Researcher: The target is a transcriptional regulator from Spirochaetaceae, possibly a single domain of it: MVQRFYFIEENEEIAGVYMDREIAREEAVYLKEDHPLDHFKLYSLTMAELENYPDEFDFAEDAGLVQHI

The starting antibody Fv, numbered sequentially along its heavy (H:) and light (L:) chains, is: VH: QVQLVQSGAEVKKPGASVKVSCKASGYTEGSNIYHWVRQAPGQGLEWMGTIAVKSRKTNYAQKFQGRVSMTRDTSTSTVYMELSSLRYEDTAVYYCARGPQSYLGGSYSDDSDVSDYWGQGTLVTVSS VL: QSVLTQPASVSGSPGQSITISCTGTSSDVERQHFGSWYQQHPGKAPKLMIYEVNKRGSGVSSRFSGSKSGNTASLTISGLQAEDEADYYCFSYRGFRYAVFGGGTKLTVL

Modeller: Every structure and outcome here is a computational prediction, not a measurement.

Researcher: How does H:Ser55Phe + L:Arg31Ser + L:Arg97Pro look for binding?

Modeller: Very poor; predicted binding deteriorates sharply, so the starting design remains our template, the best so far. In it, H:Ser55 hydrogen-bonds to target Asp62 and lies against Phe59. L:Arg31 and L:Arg97 form salt bridges with target Glu33 and Glu10. The mutant cannot be placed reliably, plausibly because it gives up a hydroxyl and positive charges that suit this acidic surface.

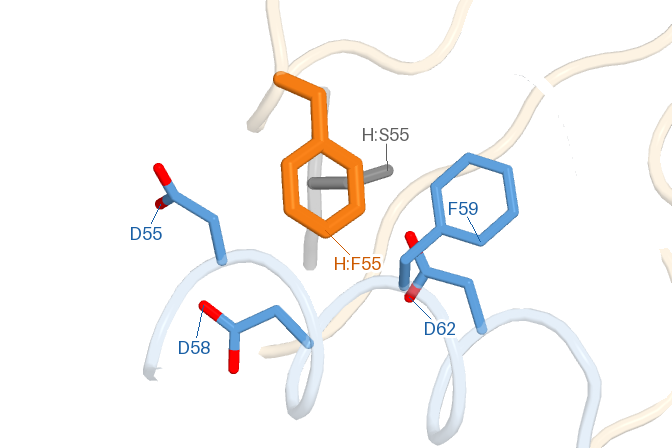
H:Ser55Phe near target Asp58, Phe59 and Asp62, with the old side chain gray, the new one orange and target residues blue. Only one of the repeated predictions is pictured each time, with dashes for its possible hydrogen bonds; the text goes by what most predictions agree on, which may be fewer bonds.

Researcher: Pick the word for H:Gly30His + H:Ser107Arg: stronger or weaker?

Modeller: Neither; predicted binding is about equal, and the template stays. Both positions are peripheral, with the histidine only grazing target Gly64 and the arginine Leu65. H:Val53 gains a backbone hydrogen bond to target Asp62 and L:Arg31 a salt bridge to Asp34, while H:Lys54 loses its bridge to Glu61. These shifts may cancel.

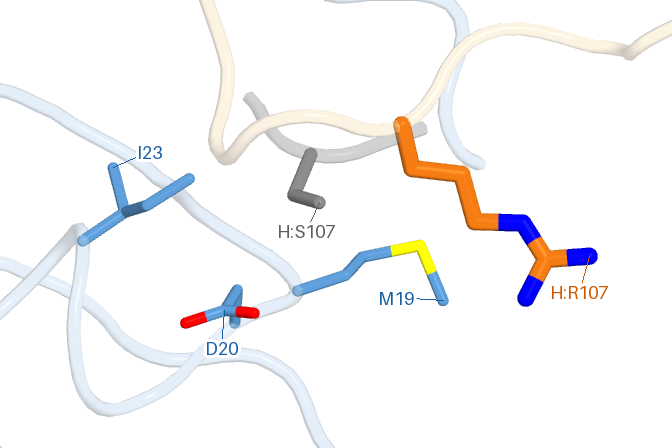
H:Ser107Arg with target Met19, Asp20 and Ile23.

Researcher: Describe the change in predicted affinity from H:Ser31Leu + H:Ile33Leu.

Modeller: It falls, and neither mutation is kept. H:Ser31 hydrogen-bonds to the backbone of target Asp62, and H:Ile33 rests against that residue. The leucines only skim this region. Losing the hydroxyl and changing the side-chain branching probably loosens the fit, although H:Ser55 gains contact with target Asp58.

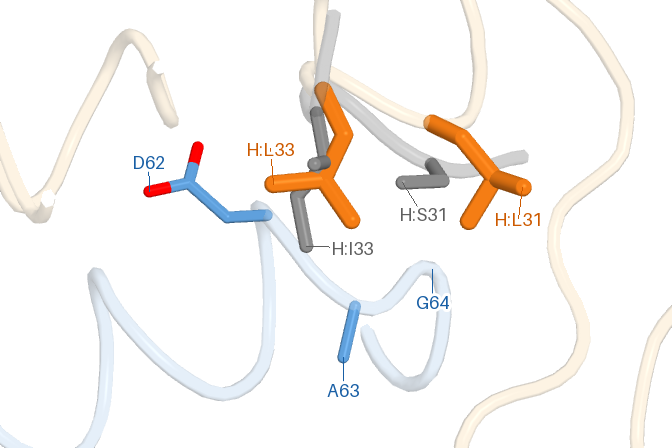
H:Ser31Leu + H:Ile33Leu beside target Asp62, Ala63 and Gly64.

Researcher: What is the outlook for H:Tyr108Asp + L:Arg94Ser?

Modeller: Predicted binding is much worse, with no dependable binding mode. In the template, H:Tyr108 leans on target Leu65 and L:Arg94 pairs with Asp34. Adding an acid and removing a base could both hurt against a negatively charged target.

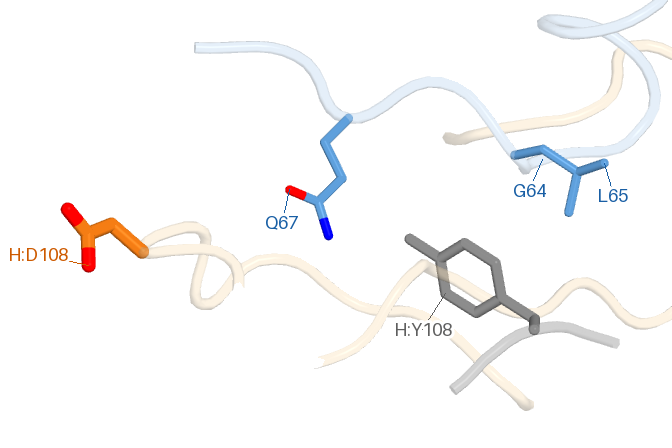
H:Tyr108Asp overlaid on the template's pose, with target Gly64, Leu65 and Gln67.

Researcher: Is H:Lys54Pro + H:Ser55Lys stronger or weaker?

Modeller: Far weaker in the prediction, and its placement is uncertain. H:Lys54 normally forms a salt bridge with target Glu61, and both original residues hydrogen-bond to Asp62 through their backbones. Proline has no amide hydrogen to donate, and lysine may be too long to replace the serine.

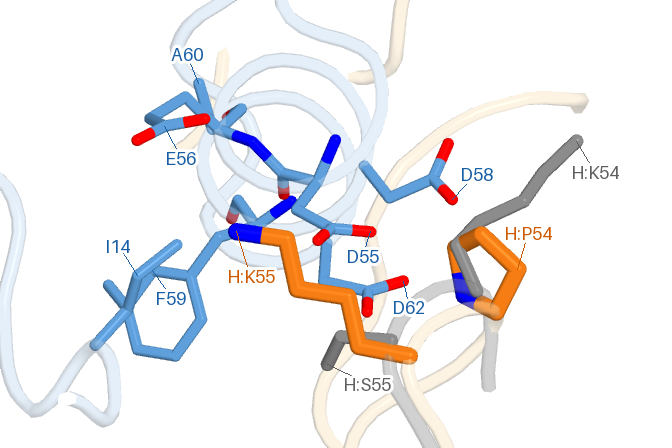
H:Lys54Pro + H:Ser55Lys superimposed on the template's pose, near target Asp58, Phe59 and Asp62.

Researcher: What happens to affinity with H:Asn32Phe + H:Ser55Lys?

Modeller: Predicted affinity drops steeply. H:Asn32 sits against target Asp62 and shares a backbone-to-backbone hydrogen bond with it, so both mutations enlarge residues holding that aspartate. Crowding is a reasonable guess, but the modelled complex is too uncertain to show it.

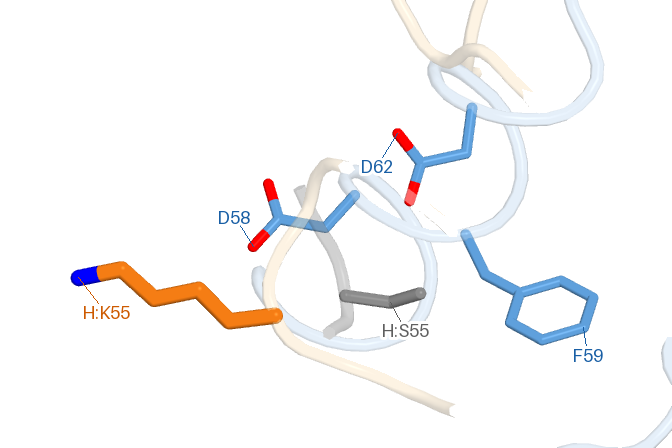
H:Ser55Lys laid onto the template's pose, beside target Asp58, Phe59 and Asp62.

Researcher: How does H:Ala52Asn + H:Gly105Thr + H:Ser107Thr look?

Modeller: Very poor by prediction, with no convincing arrangement on the target. H:Ala52 lies against target Asp62, where asparagine may not fit. H:Gly105 only brushes target Tyr18 and H:Ser107 makes no steady contact, but branched threonines could reshape their loop, CDR-H3.

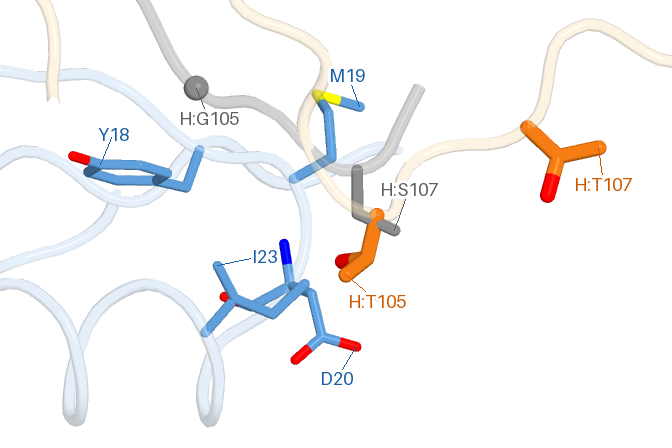
H:Gly105Thr + H:Ser107Thr overlaid on the template's pose, near target Tyr18, Met19, Asp20 and Ile23.

Researcher: Stronger or weaker for H:Ser55Lys + H:Gln101Glu + L:Phe96Ala?

Modeller: Much weaker, as computed, and again without a reliable placement. H:Gln101 lightly contacts target Leu65, and L:Phe96 the strand from Ala15 to Val17. H:Ser55Lys recurs in heavy losses, though never alone, which suggests that positive charge cannot replace the serine's fit at target Asp62.

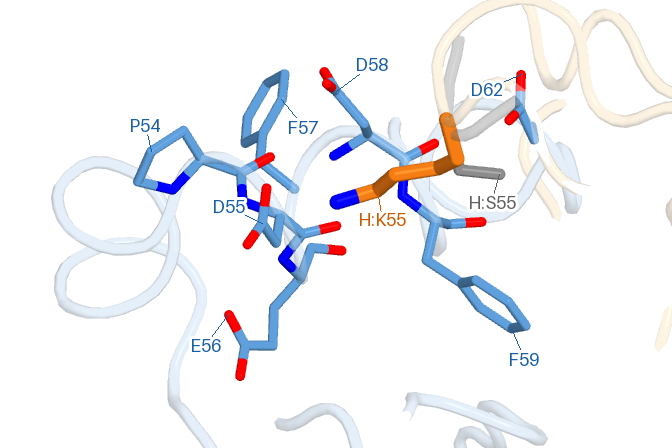
H:Ser55Lys on the template's pose, with target Asp55, Asp58, Phe59 and Asp62.

Researcher: Describe the affinity change for H:Asn32Arg + H:Val53Arg.

Modeller: Predicted affinity plunges, and no trustworthy complex emerges. H:Asn32 helps hold target Asp62, with H:Val53 at that residue's edge. Arginines might seem ideal beside an aspartate, but their bulk probably disrupts the close approach that backbone hydrogen bonds need.

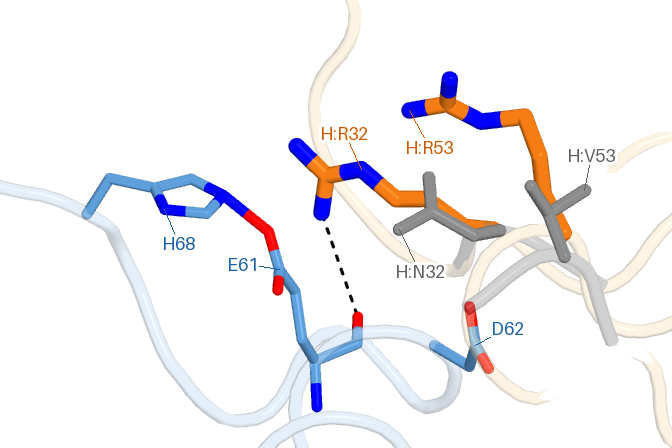
H:Asn32Arg + H:Val53Arg with target Glu61, Asp62 and His68.

Researcher: How does binding fare with H:Ala52Lys + L:Arg94Tyr?

Modeller: Predicted binding deteriorates badly, leaving the binding mode unresolved and the starting design still the template. A long side chain replaces the methyl against target Asp62, and tyrosine cannot reproduce the arginine's salt bridge to Asp34. Either could be responsible.

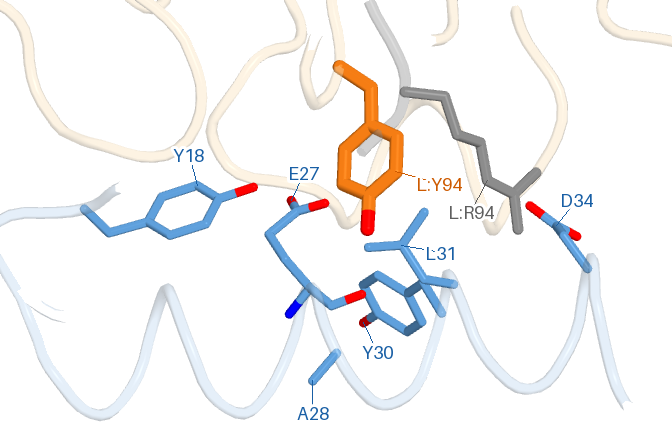
L:Arg94Tyr superimposed on the template's pose, near target Glu27, Tyr30, Leu31 and Asp34.

Researcher: Which word fits H:Ala52Gly + L:Gln32Arg, stronger or weaker?

Modeller: Stronger in the prediction, and this mutant becomes the template. Glycine touches target Asp62 less than alanine does, yet H:Val53 gains a backbone hydrogen bond to Asp62, H:Asn32 bonds to the Glu61 backbone, and H:Ser55 contacts Asp58. Removing the methyl may let these loops settle closer. Meanwhile L:Arg32 rests on target Ile23, whereas the glutamine only grazed Glu27, so both mutations could contribute.

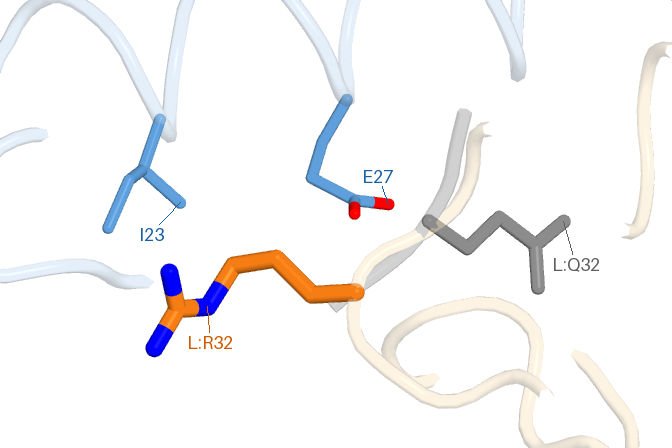
L:Gln32Arg beside target Ile23 and Glu27.

Researcher: What does H:Gly30Asp + H:Gly52His do to affinity?

Modeller: Predicted affinity falls a long way, and the mutant has no well-defined position on the target. Both glycines make only glancing contacts in the template. Aspartate could be repelled by nearby target Glu61, while histidine adds bulk beside Asp62, where space appears scarce.

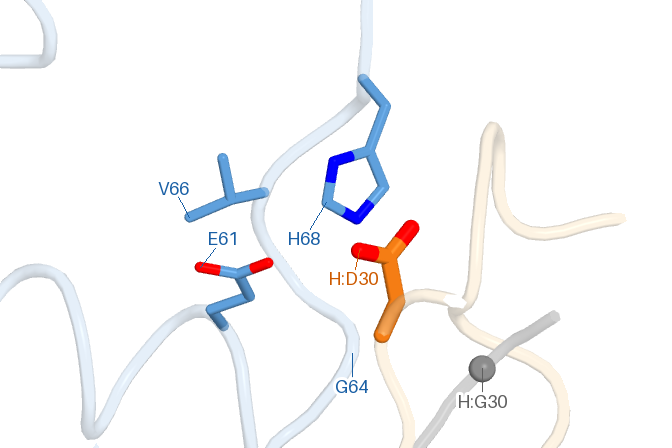
H:Gly30Asp laid onto the template's pose, with target Glu61, Gly64, Val66 and His68.

Researcher: How does H:Lys54Arg + L:Phe96Val look for binding?

Modeller: Poor; predicted binding declines. Arginine keeps the lysine's contacts and makes a salt bridge to target Glu61 that this template lacks. But L:Phe96 now spreads over target Ala15 to Tyr18, Phe59 and Ala63, while valine reaches only Ala15. That lost nonpolar contact is the likelier cause, though H:Asn32 also loses its bond to target Glu61.

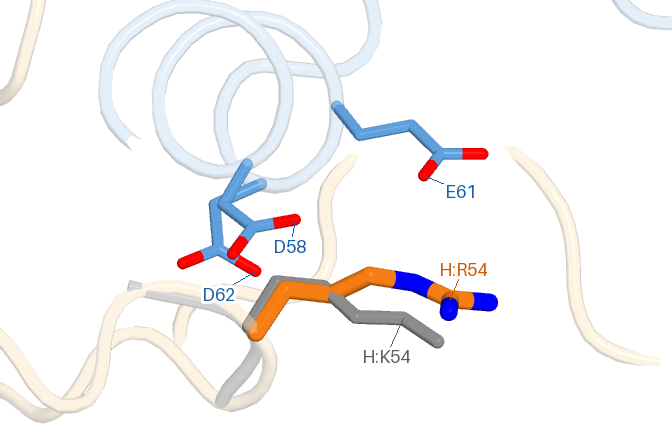
H:Lys54Arg with target Asp58, Glu61 and Asp62.

Researcher: Does H:Gly52His + L:Glu30Leu come out stronger or weaker?

Modeller: Far weaker by prediction, with no credible placement. Leucine cannot make the hydrogen bond from L:Glu30 to target Tyr30. Also, every mutant with something larger than alanine at H:52 has fared badly, which points to crowding beside target Asp62, although none isolates that position.

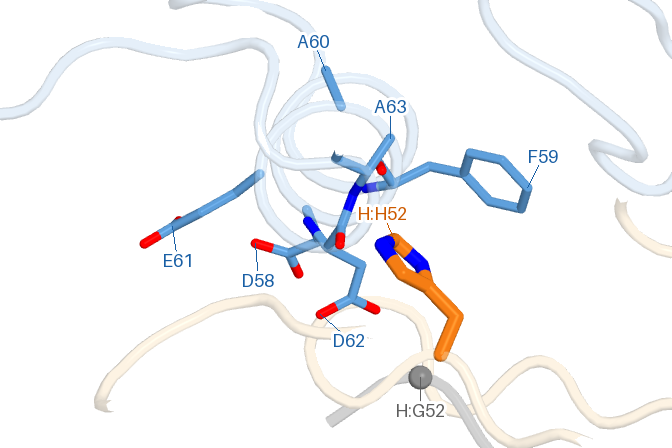
H:Gly52His overlaid on the template's pose, beside target Asp58 through Ala63.

Researcher: Describe how affinity responds to H:Arg56Lys + H:Lys57Tyr.

Modeller: Predicted affinity falls, so the template stands. H:56 still skims target Asp62 and H:57 still lies on Phe59. H:Gln101 gains a hydrogen bond to the target's Gly64 backbone, and L:Arg94 picks up Glu27 and Tyr30, while H:Asn32 loses its bond to Glu61. These contacts don't clearly explain the decline, though removing a positive charge may matter.

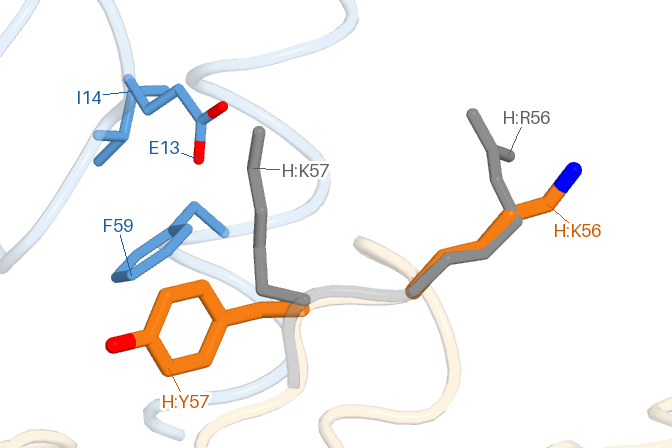
H:Arg56Lys + H:Lys57Tyr near target Glu13, Ile14 and Phe59.

Researcher: What is the outlook for H:Tyr108Pro + L:Gly57Pro + L:Tyr93Glu?

Modeller: Promising: predicted binding improves, and all three carry into the new template. H:Tyr108 has only a faint contact with target Leu65 by this stage, and proline drops it. The light-chain positions make no steady contact before or after. Contacts don't account for the gain; the prolines might stiffen their loops favorably.

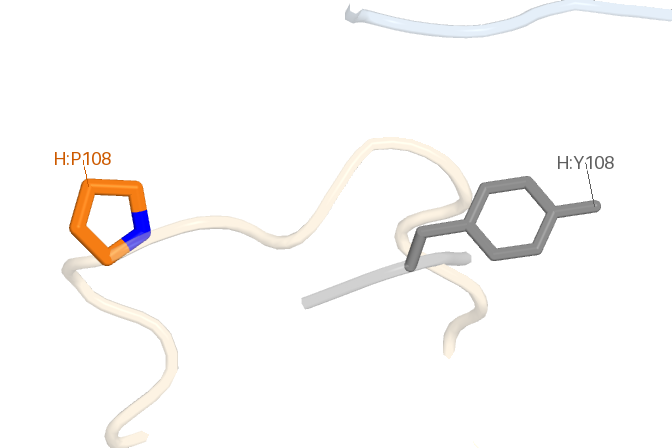
H:Tyr108Pro with the old binder laid onto the new pose and no target residue close enough to draw.

Researcher: Stronger or weaker with H:Glu29Phe + H:Ser55Ala + H:Ser112Gly?

Modeller: Much weaker, as modelled, so it is not kept. H:29 grazes target Gln67 either way, and H:112 stays clear of the target. H:Ala55 retains the serine's packing and backbone bond but loses the side-chain hydrogen bond to target Asp62. L:Phe96 also slips off target Tyr18. Since alanine adds no bulk, the hydroxyl itself may be important.

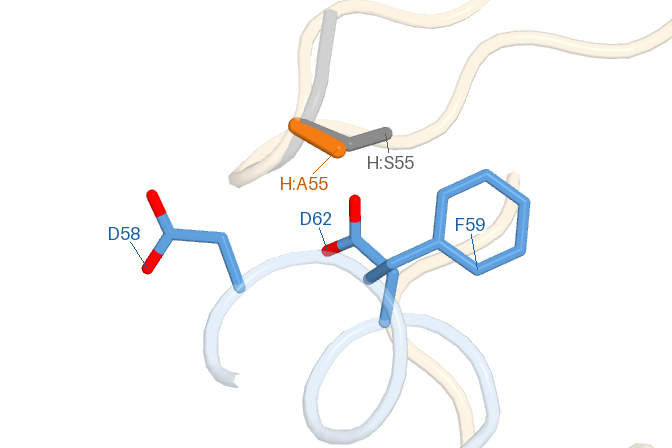
H:Ser55Ala beside target Asp58, Phe59 and Asp62.

Researcher: Describe the change in affinity from H:Glu29Phe + H:Gly99Leu.

Modeller: Predicted affinity rises, making this the template. H:Phe29 only brushes target Gln67, like the glutamate, and H:99 makes no steady contact as either residue. However, H:Tyr103 gains contact with target Ile23 and H:Leu104 with Leu65, so the new leucine may act by shaping CDR-H3. H:Glu29Phe is evidently tolerated here, strengthening the suspicion that H:Ser55Ala harms the previous mutant.

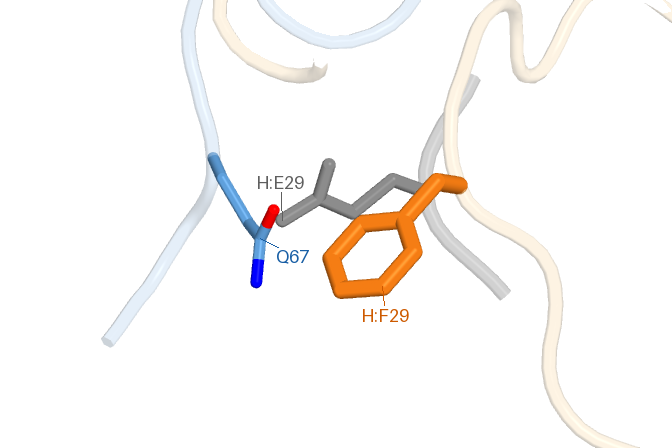
H:Glu29Phe next to target Gln67.

Researcher: Which design is best overall?

Modeller: This latest template, with predicted binding far better than the start and a confidently modelled interface. It carries H:Glu29Phe + H:Ala52Gly + H:Gly99Leu + H:Tyr108Pro + L:Gln32Arg + L:Gly57Pro + L:Tyr93Glu.

Its sequence is: VH: QVQLVQSGAEVKKPGASVKVSCKASGYTFGSNIYHWVRQAPGQGLEWMGTIGVKSRKTNYAQKFQGRVSMTRDTSTSTVYMELSSLRYEDTAVYYCARLPQSYLGGSPSDDSDVSDYWGQGTLVTVSS VL: QSVLTQPASVSGSPGQSITISCTGTSSDVERRHFGSWYQQHPGKAPKLMIYEVNKRPSGVSSRFSGSKSGNTASLTISGLQAEDEADYYCFSERGFRYAVFGGGTKLTVL

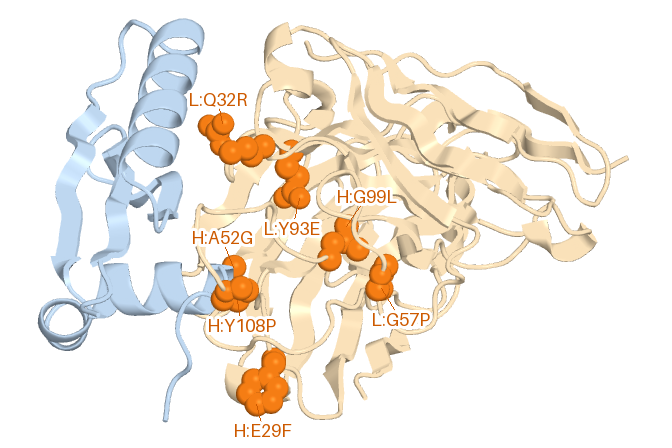
The whole final complex, with the target pale blue, the binder pale orange and side chains that differ from the start as orange spheres.

Researcher: What does this target want from a binder?

Modeller: The predictions favor a close fit around target Asp62, supplied by H:Ser31, H:Asn32, H:Ile33 and the stretch from H:Val53 to H:Ser55, largely through backbone hydrogen bonds. They favor a very small residue at H:52 and a small hydroxyl side chain at H:55.

Positive charges appear useful where they can reach an acid: H:Lys57 at target Glu13, L:Arg94 at Asp34 and L:Arg97 at Glu10. The nonpolar patches suit large hydrophobic side chains, with L:Phe96 over target Gly16 to Tyr18, Phe59 and Ala63, H:Leu104 on Tyr18 and Leu65, and H:Tyr103 on Ile23. Loop residues outside the interface may help position these contacts.

The predictions argue against bulk at H:32, H:52 or H:55, even when positively charged, and against proline at H:54, shrinking L:Phe96 or removing the salt-bridging arginines. Because every mutant combines mutations, these preferences at individual positions remain inferences.